Interviewer: The target is a YwqK family toxin-antitoxin system antitoxin from a Flavobacteriales bacterium.

Target sequence: MKVIILSIALFTAVSLSAQDATGTKYNADGSVHSTCVIEGDHVWVTEYYSDGSVKEKGSYYRTLPDGPWERYDASGDLVVRGYFRQGRRDGRWQFFKTTDGGQMELYYETGVMVSGERYNAGGEVVEKR

Starting minibinder: MTDEELDRDFGGFPLSDEFIEAFVDGFYADVSPERREEIKRRLRAYAERQQAKLREDFRRALQ

Co-folded model of the target and the binder:
Amino acid sequence: MKVIILSIALFTAVSLSAQDATGTKYNADGSVHSTCVIEGDHVWVTEYYSDGSVKEKGSYYRTLPDGPWERYDASGDLVVRGYFRQGRRDGRWQFFKTTDGGQMELYYETGVMVSGERYNAGGEVVEKR
Amino acid sequence: MTDEELDRDFGGFPLSDEFIEAFVDGFYADVSPERREEIKRRLRAYAERQQAKLREDFRRALQ
Repeated sequence: MKVIILSIALFTAVSLSAQDATGTKYNADGSVHSTCVIEGDHVWVTEYYSDGSVKEKGSYYRTLPDGPWERYDASGDLVVRGYFRQGRRDGRWQFFKTTDGGQMELYYETGVMVSGERYNAGGEVVEKR
Repeated sequence: MTDEELDRDFGGFPLSDEFIEAFVDGFYADVSPERREEIKRRLRAYAERQQAKLREDFRRALQ
């Protein structure tokens, strides 16, 4: 019986001592607005719509966006996908559901757009720069 | 796409004002309140520059 009591106490103590710097921010109606999880120098962030679906997620390194980043609409469809490197857009950035139902792809090298393509709703290229 | 439509659909990315407040107050809880406000100001300035740059990039790509 002491092993069970020790395990319960240890679990409780570990749970209390494991309180980390993660944060949850709530909307006025009590739903979750955003969460962040701090792991070393990285902060993993997720923002939510009021119905609990994911709105945006990504990570930060030392206060700057770093790594993959995605945004979704309220229906759960992806609307932005890209990558940050040390706070600068890098590589292929996709913007879906543009005004005509198509998408825009912008290509970045260390924060500078070097080209872009526009696609119609059928996935065909309709403009190149 | 107008700047207003772009801001509506793709604005506040990657740093919303609400996230900056929560992130800095949580991650930098052990520095002075004055230092935290300075960090928030810098992040807001960064976010504003990123949004302005995105508007410019979209205009260039659509032309």

Designer: Every structure and outcome here is computed by a structural model, so the effects are plausible but have not been confirmed by measurement.

Interviewer: What does p.Glu21Asp + p.Phe58Leu do to the binder?

Designer: It scores above the starting design and becomes the baseline. On the binder's third helix, Leu58 keeps the phenylalanine's contacts with target Phe95 and Leu106 but loses Met104. Asp21, on the second helix, grazes target Lys25, where glutamate had no steady partner. The pose also shifts, and neither change can be credited alone.

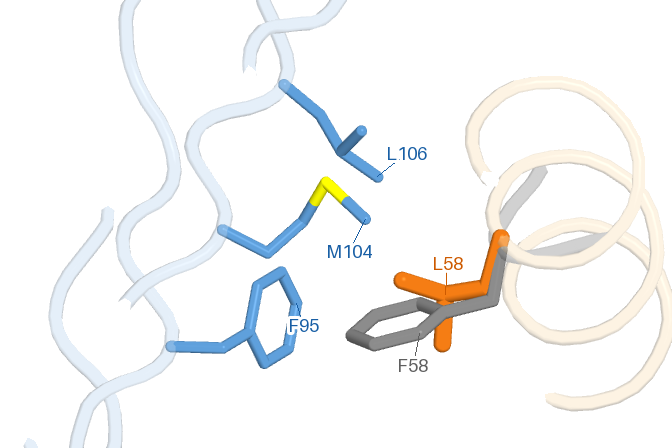
The p.Phe58Leu change beside target Phe95, Met104 and Leu106, with the old side chain gray, the new one orange and target residues blue. In every panel, a dashed line is a polar contact in that particular model; a bond that most other predictions lack is treated as absent in the text.

Interviewer: How does p.Gly26Phe compare with that baseline?

Designer: It scores far below it. Binder Gly26, in the second helix, lightly touches target Thr22 and Cys36. With phenylalanine there, the model cannot place the binder reliably, perhaps because the ring has no room.

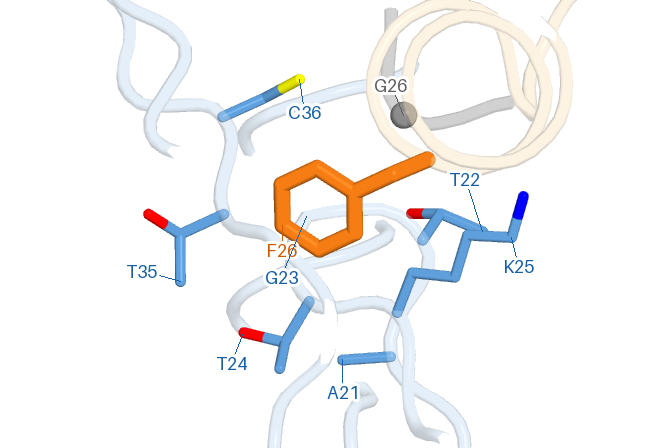
The p.Gly26Phe change, laid onto the earlier pose, near target Thr22, Lys25 and Cys36.

Interviewer: And p.Phe10Tyr + p.Asp25Gln?

Designer: The pair is predicted to be harmful. In the binder's first helix, Tyr10 stays against target Phe95 and trades Thr98 for Lys97 and Met104. Neutral Gln25 gives up the aspartate's salt bridge to target Lys25. Either the lost charge pairing or the added hydroxyl could be responsible.

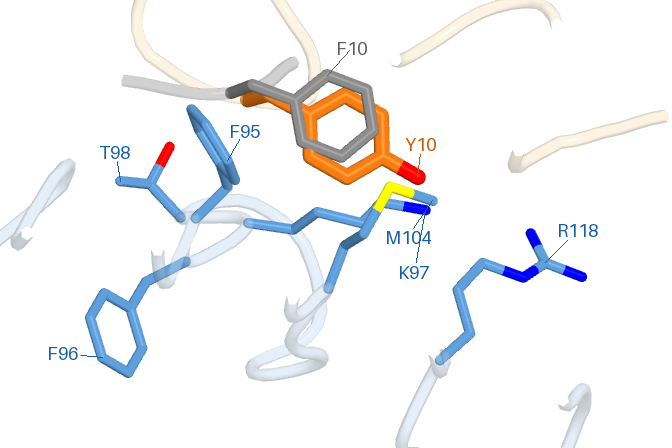
The p.Phe10Tyr change among target Phe95, Lys97, Thr98 and Met104.

Interviewer: What happens with p.Ser16His?

Designer: It underperforms badly in silico. Ser16, in the loop after the binder's first helix, only brushes target Glu47 and Glu56, while histidine hydrogen-bonds to both. Binder Leu15, however, loses target Phe84. The larger side chain may disturb the loop, though the contacts hardly explain so large a drop.

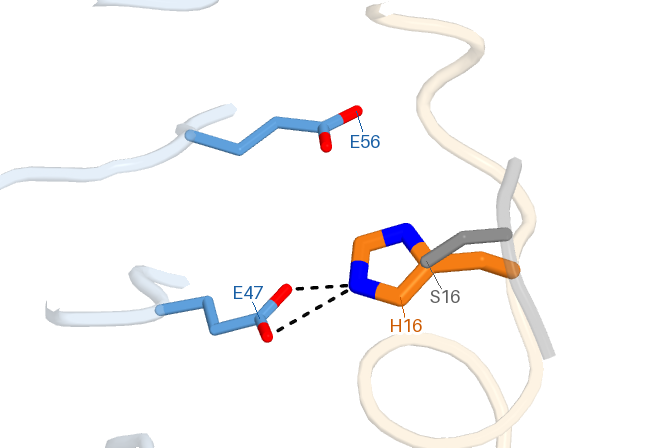
The p.Ser16His change beside target Glu47 and Glu56.

Interviewer: What about p.Glu18Val, in the second helix?

Designer: That is expected to reduce affinity. Binder Glu18 sits near the like charge of target Glu47 but forms a salt bridge with Lys55. Valine rests against target His33 and Glu47 instead. Removing the repulsion apparently fails to make up for losing the bridge.

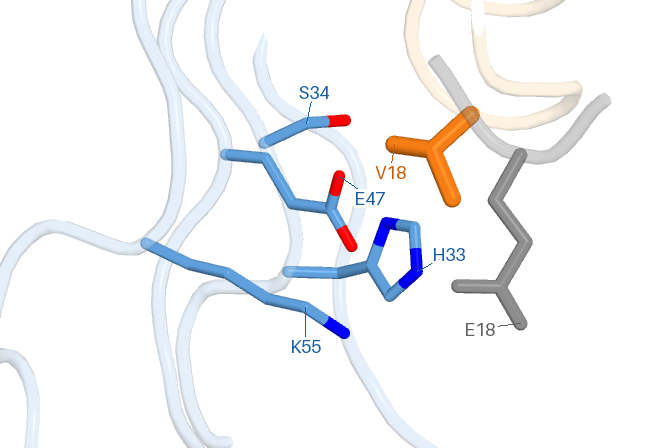
The p.Glu18Val change with target His33, Glu47 and Lys55.

Interviewer: How does p.Pro14Arg + p.Phe23Glu fare?

Designer: It scores far below the baseline, with no dependable binding pose. Binder Pro14 had nestled against target Trp69, Arg71, Val80 and Trp93, and binder Phe23 against Val43, Val45, Tyr60 and Thr63. Both changes bring charge to largely nonpolar surfaces, so either could do the damage.

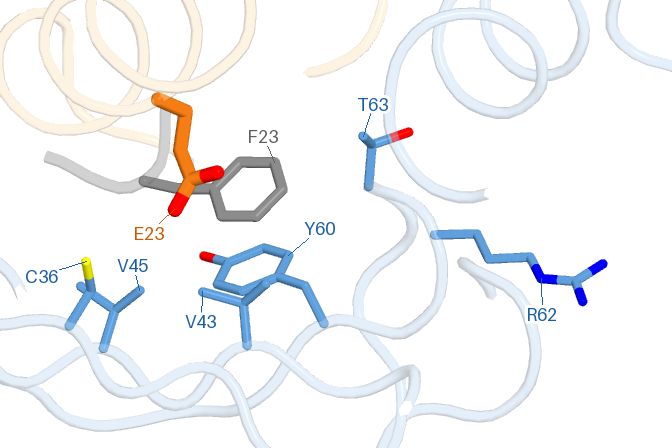
The p.Phe23Glu change with target Val43, Val45, Tyr60 and Thr63.

Interviewer: And p.Phe27Ile + p.Asp57Gln?

Designer: This variant is predicted to be very harmful, and its placement becomes uncertain. In the baseline, binder Phe27 leans on target Val43, while binder Asp57 hydrogen-bonds to Tyr108 and lies against Met113. Glutamine is longer and uncharged, which might spoil that arrangement, but its effect cannot be separated from the isoleucine's.

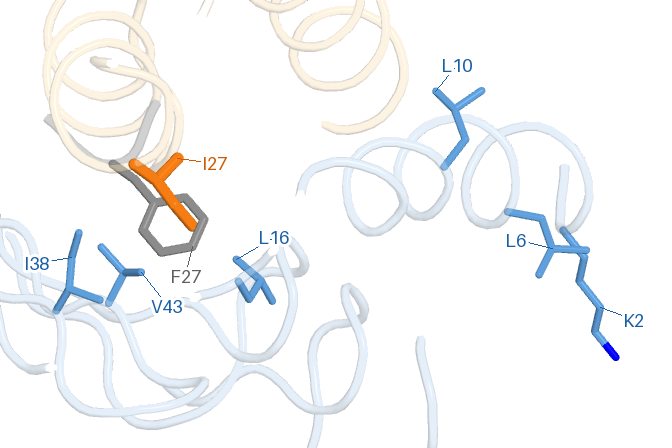
The p.Phe27Ile change with target residues including Ile38 and Val43.

Interviewer: What does p.Val31Ala do?

Designer: It outperforms the baseline in silico and is carried forward. Neither side chain at this binder loop position has a steady target contact, so the benefit is presumably indirect. Elsewhere, binder Asp9 gains hydrogen bonds to target Thr98 through the backbone, and binder Phe10 reaches Lys97, while binder Ala61 loses Met104.

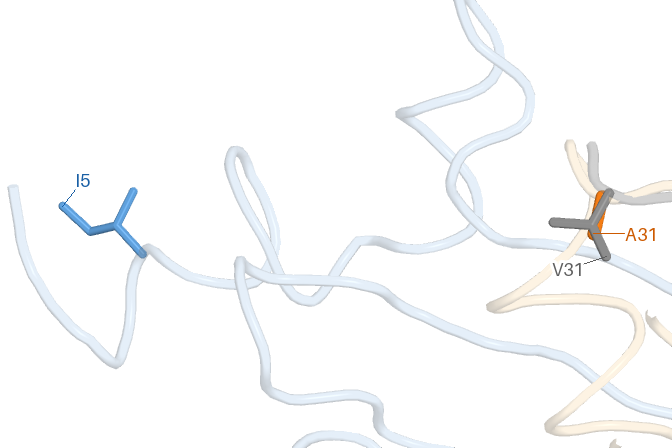
The p.Val31Ala change with target Ile5.

Interviewer: From that new baseline, how does p.Phe10Ile do?

Designer: It scores below it. Binder Phe10 now spans target Phe95, Phe96, Lys97 and Met104, whereas isoleucine keeps only Phe95. Neighboring Asp9 moves its hydrogen bonds from target Thr98 to Thr99. The site seems to want the reach and flat face of a ring.

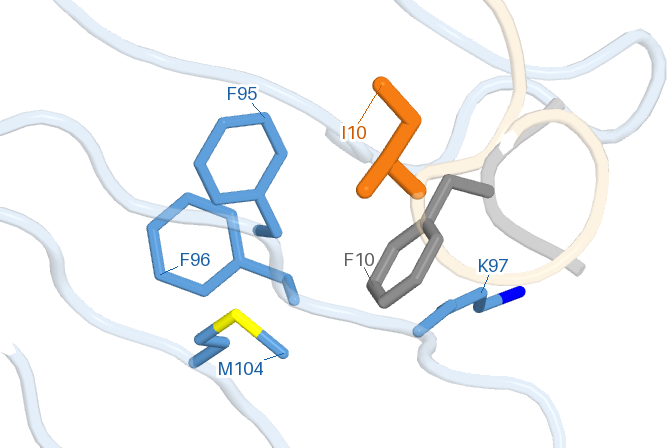
The p.Phe10Ile change with target Phe95, Phe96, Lys97 and Met104.

Interviewer: And p.Leu58Val?

Designer: The model expects it to reduce affinity. In this baseline, binder Leu58 touches target Phe95, Met104 and Leu106, and valine retains just Met104. Valine is probably too short to cover this hydrophobic patch, and it is also less suited to a helix.

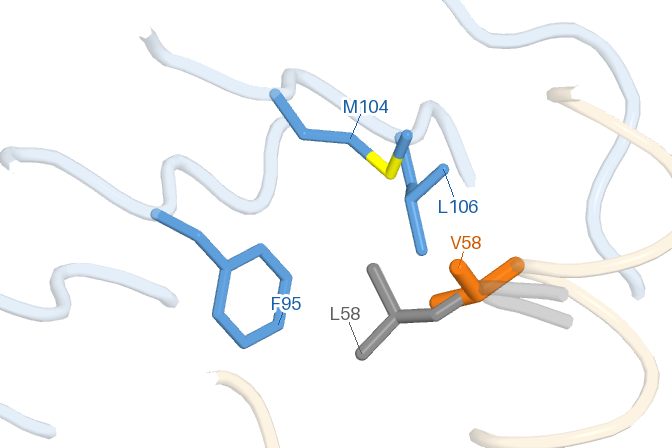
The p.Leu58Val change with target Phe95, Met104 and Leu106.

Interviewer: What comes of p.Arg8His + p.Phe10Met?

Designer: Together they underperform by a wide margin in silico. Binder Arg8 had a backbone hydrogen bond to target Thr98, and histidine merely skims that loop. Binder Met10 only grazes target Val80 and Phe95. That fits a preference for a ring at position 10, although His8 may share the blame.

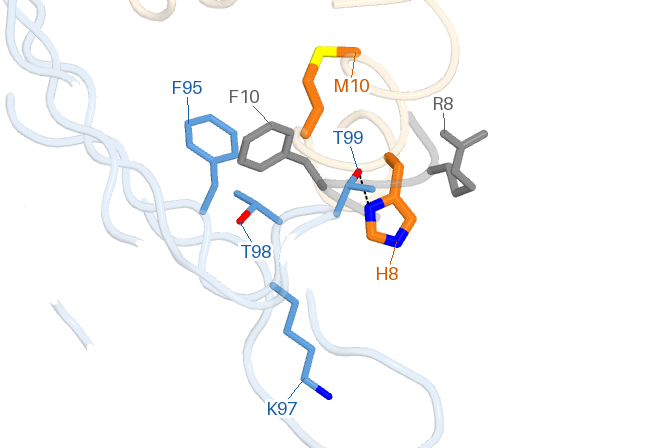
The p.Arg8His + p.Phe10Met changes, with the old binder laid onto the new pose, near target Phe95, Lys97, Thr98 and Thr99.

Interviewer: How about p.Phe13Gln + p.Phe27Asn?

Designer: They are predicted to be severely harmful, leaving no trustworthy pose. Phe13, in the binder's loop, had contacted target Phe95, and binder Phe27 had covered Ile38, Val43 and Arg62. Polar amides would replace that nonpolar packing poorly, but the pair cannot show which loss matters more.

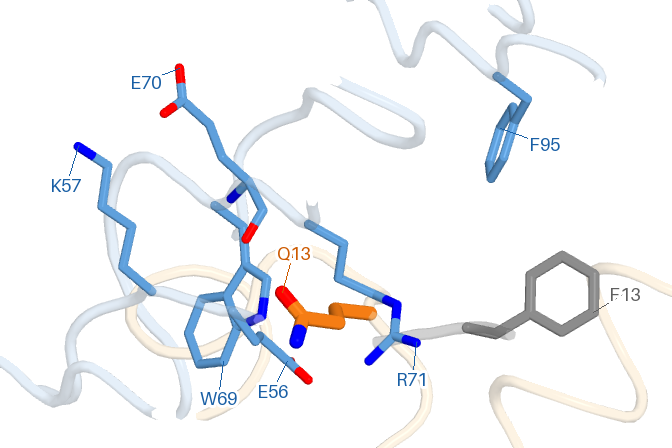
The p.Phe13Gln change, laid onto the earlier pose, near target Trp69, Arg71 and Phe95.

Interviewer: And p.Ile20Ala?

Designer: It is predicted to be harmless, scoring about level, and the baseline keeps Ile20. Both side chains make only glancing contact with target Tyr60, so bulk at this point on the binder's second helix seems to add little.

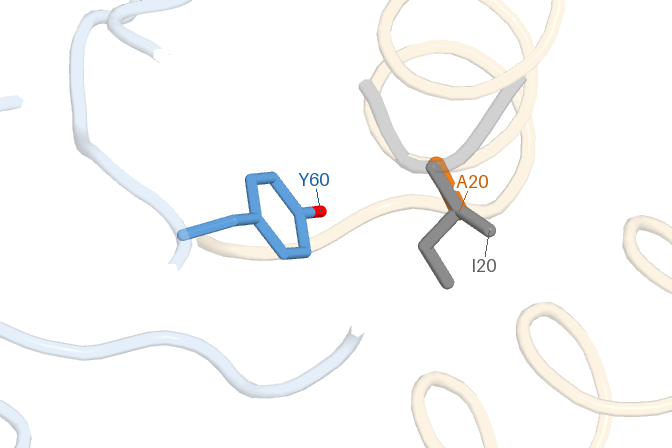
The p.Ile20Ala change beside target Tyr60.

Interviewer: What does p.Phe10Ile + p.Phe19Tyr give?

Designer: A variant scoring far below the baseline. Binder Ile10 again keeps only target Phe95. Binder Phe19 lies among target Val45, Glu47, Glu56, Lys57, Gly58, Tyr60 and Trp69. Tyrosine hydrogen-bonds to the backbone of Val45 and Gly58 but loses Glu47 and Trp69. Since Ile10 alone costs less, the hydroxyl probably adds harm in this snug site.

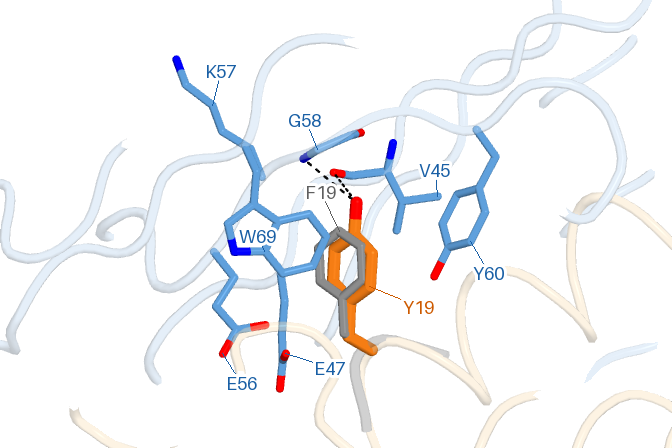
The p.Phe19Tyr change among target Val45, Gly58, Tyr60 and Trp69.

Interviewer: What about p.Gly12Thr?

Designer: It underperforms in silico. Binder Gly12 brushes target Arg71 and Val80, and threonine only Arg71. Nearby, binder Asp9 loses its hydrogen bonds to target Thr98. The direct contacts explain little, but the loop may need a backbone shape that glycine adopts more easily.

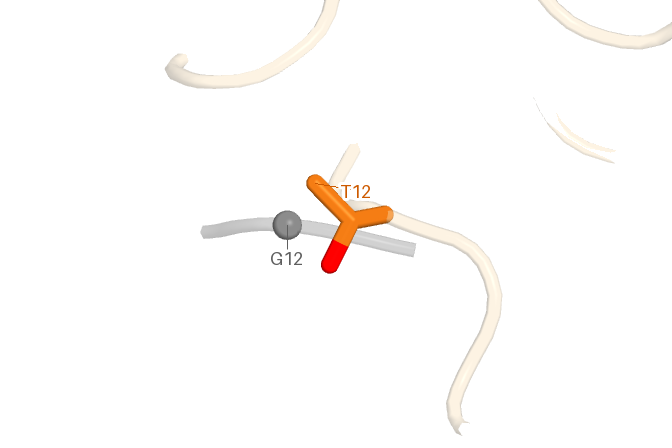
The p.Gly12Thr change, with the old binder laid onto the new pose and no target residue close enough to draw.

Interviewer: And p.Ile20Val + p.Leu58Asn?

Designer: They are expected to reduce affinity sharply, and the model finds no convincing placement. Binder Ile20 scarcely meets target Tyr60 and tolerates alanine. Suspicion therefore falls on Asn58, a polar replacement for the leucine facing target Phe95, Met104 and Leu106, though no variant isolates it.

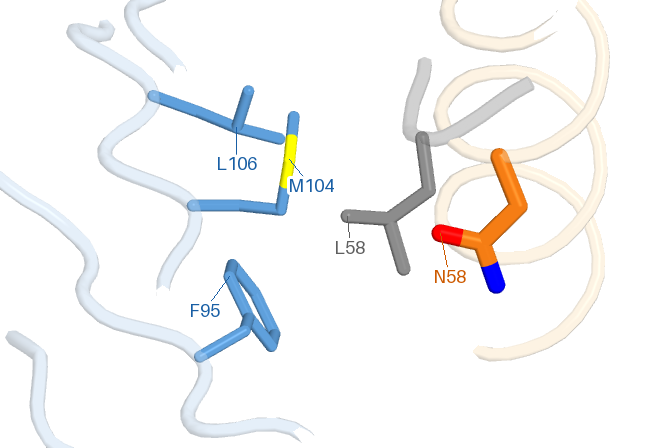
The p.Leu58Asn change, laid onto the earlier pose, with target Phe95, Met104 and Leu106.

Interviewer: How does p.Phe27Gln do?

Designer: It scores about even with the baseline, which stays as it is. Binder Phe27 rests on target Ile38, Val43 and Arg62, whereas glutamine just skims Cys36, Ile38 and Val43. The ring thus looks dispensable, hinting that the changes at 57 and 13 mattered in the earlier pairs. Binder Asp9 also loses its bonds to target Thr98 here, so those may not be essential.

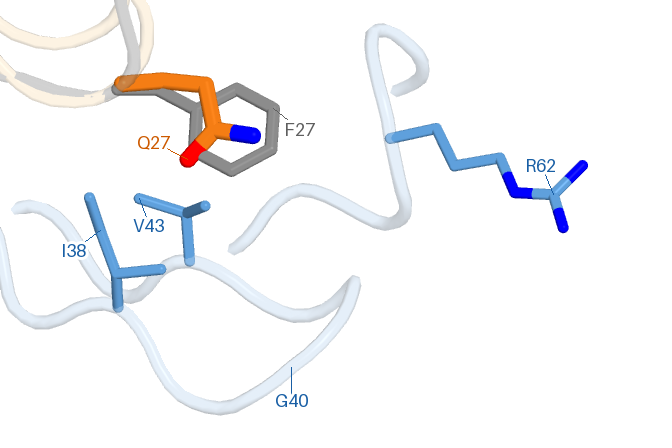
The p.Phe27Gln change with target Ile38, Gly40, Val43 and Arg62.

Interviewer: Which design comes out best overall?

Designer: The one carrying p.Glu21Asp + p.Val31Ala + p.Phe58Leu. It scores far above the start, and its predicted interface is confident.

Final sequence: MTDEELDRDFGGFPLSDEFIDAFVDGFYADASPERREEIKRRLRAYAERQQAKLREDLRRALQ

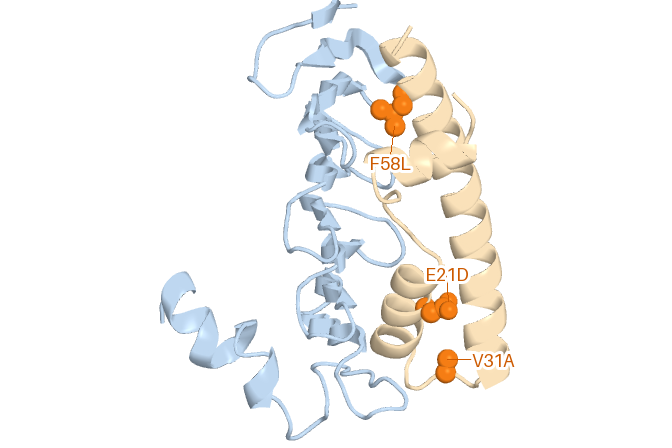
The final complex, with the target pale blue, the binder pale orange and the side chains that differ from the start as orange spheres.

Interviewer: So what does this target want from a binder?

Designer: The predictions favor well-fitted nonpolar side chains across its strands. Around target Phe95 and Met104, that means phenylalanine at binder position 10 and leucine at 58. Around target Val45, Tyr60 and Trp69, it means the binder's Phe19 and Phe23, with Pro14 against Trp69 and Trp93 and Phe13 reaching Phe95. Support for positions 13, 14, 19 and 23 comes from contacts and paired changes, so it is less direct.

Among the polar residues, the predictions favor keeping binder Glu18 and, more tentatively, Asp25 near target Lys25 and Asp57 near target Tyr108 and Arg89. They favor small binder residues in Gly12, Ser16, Gly26 and Ala31, while position 20 accepts alanine and 27 accepts glutamine. They disfavor shorter, branched side chains at 10 and 58, charged or polar groups on the main hydrophobic patches, and extra bulk at 16 or 26, even where it brings new hydrogen bonds.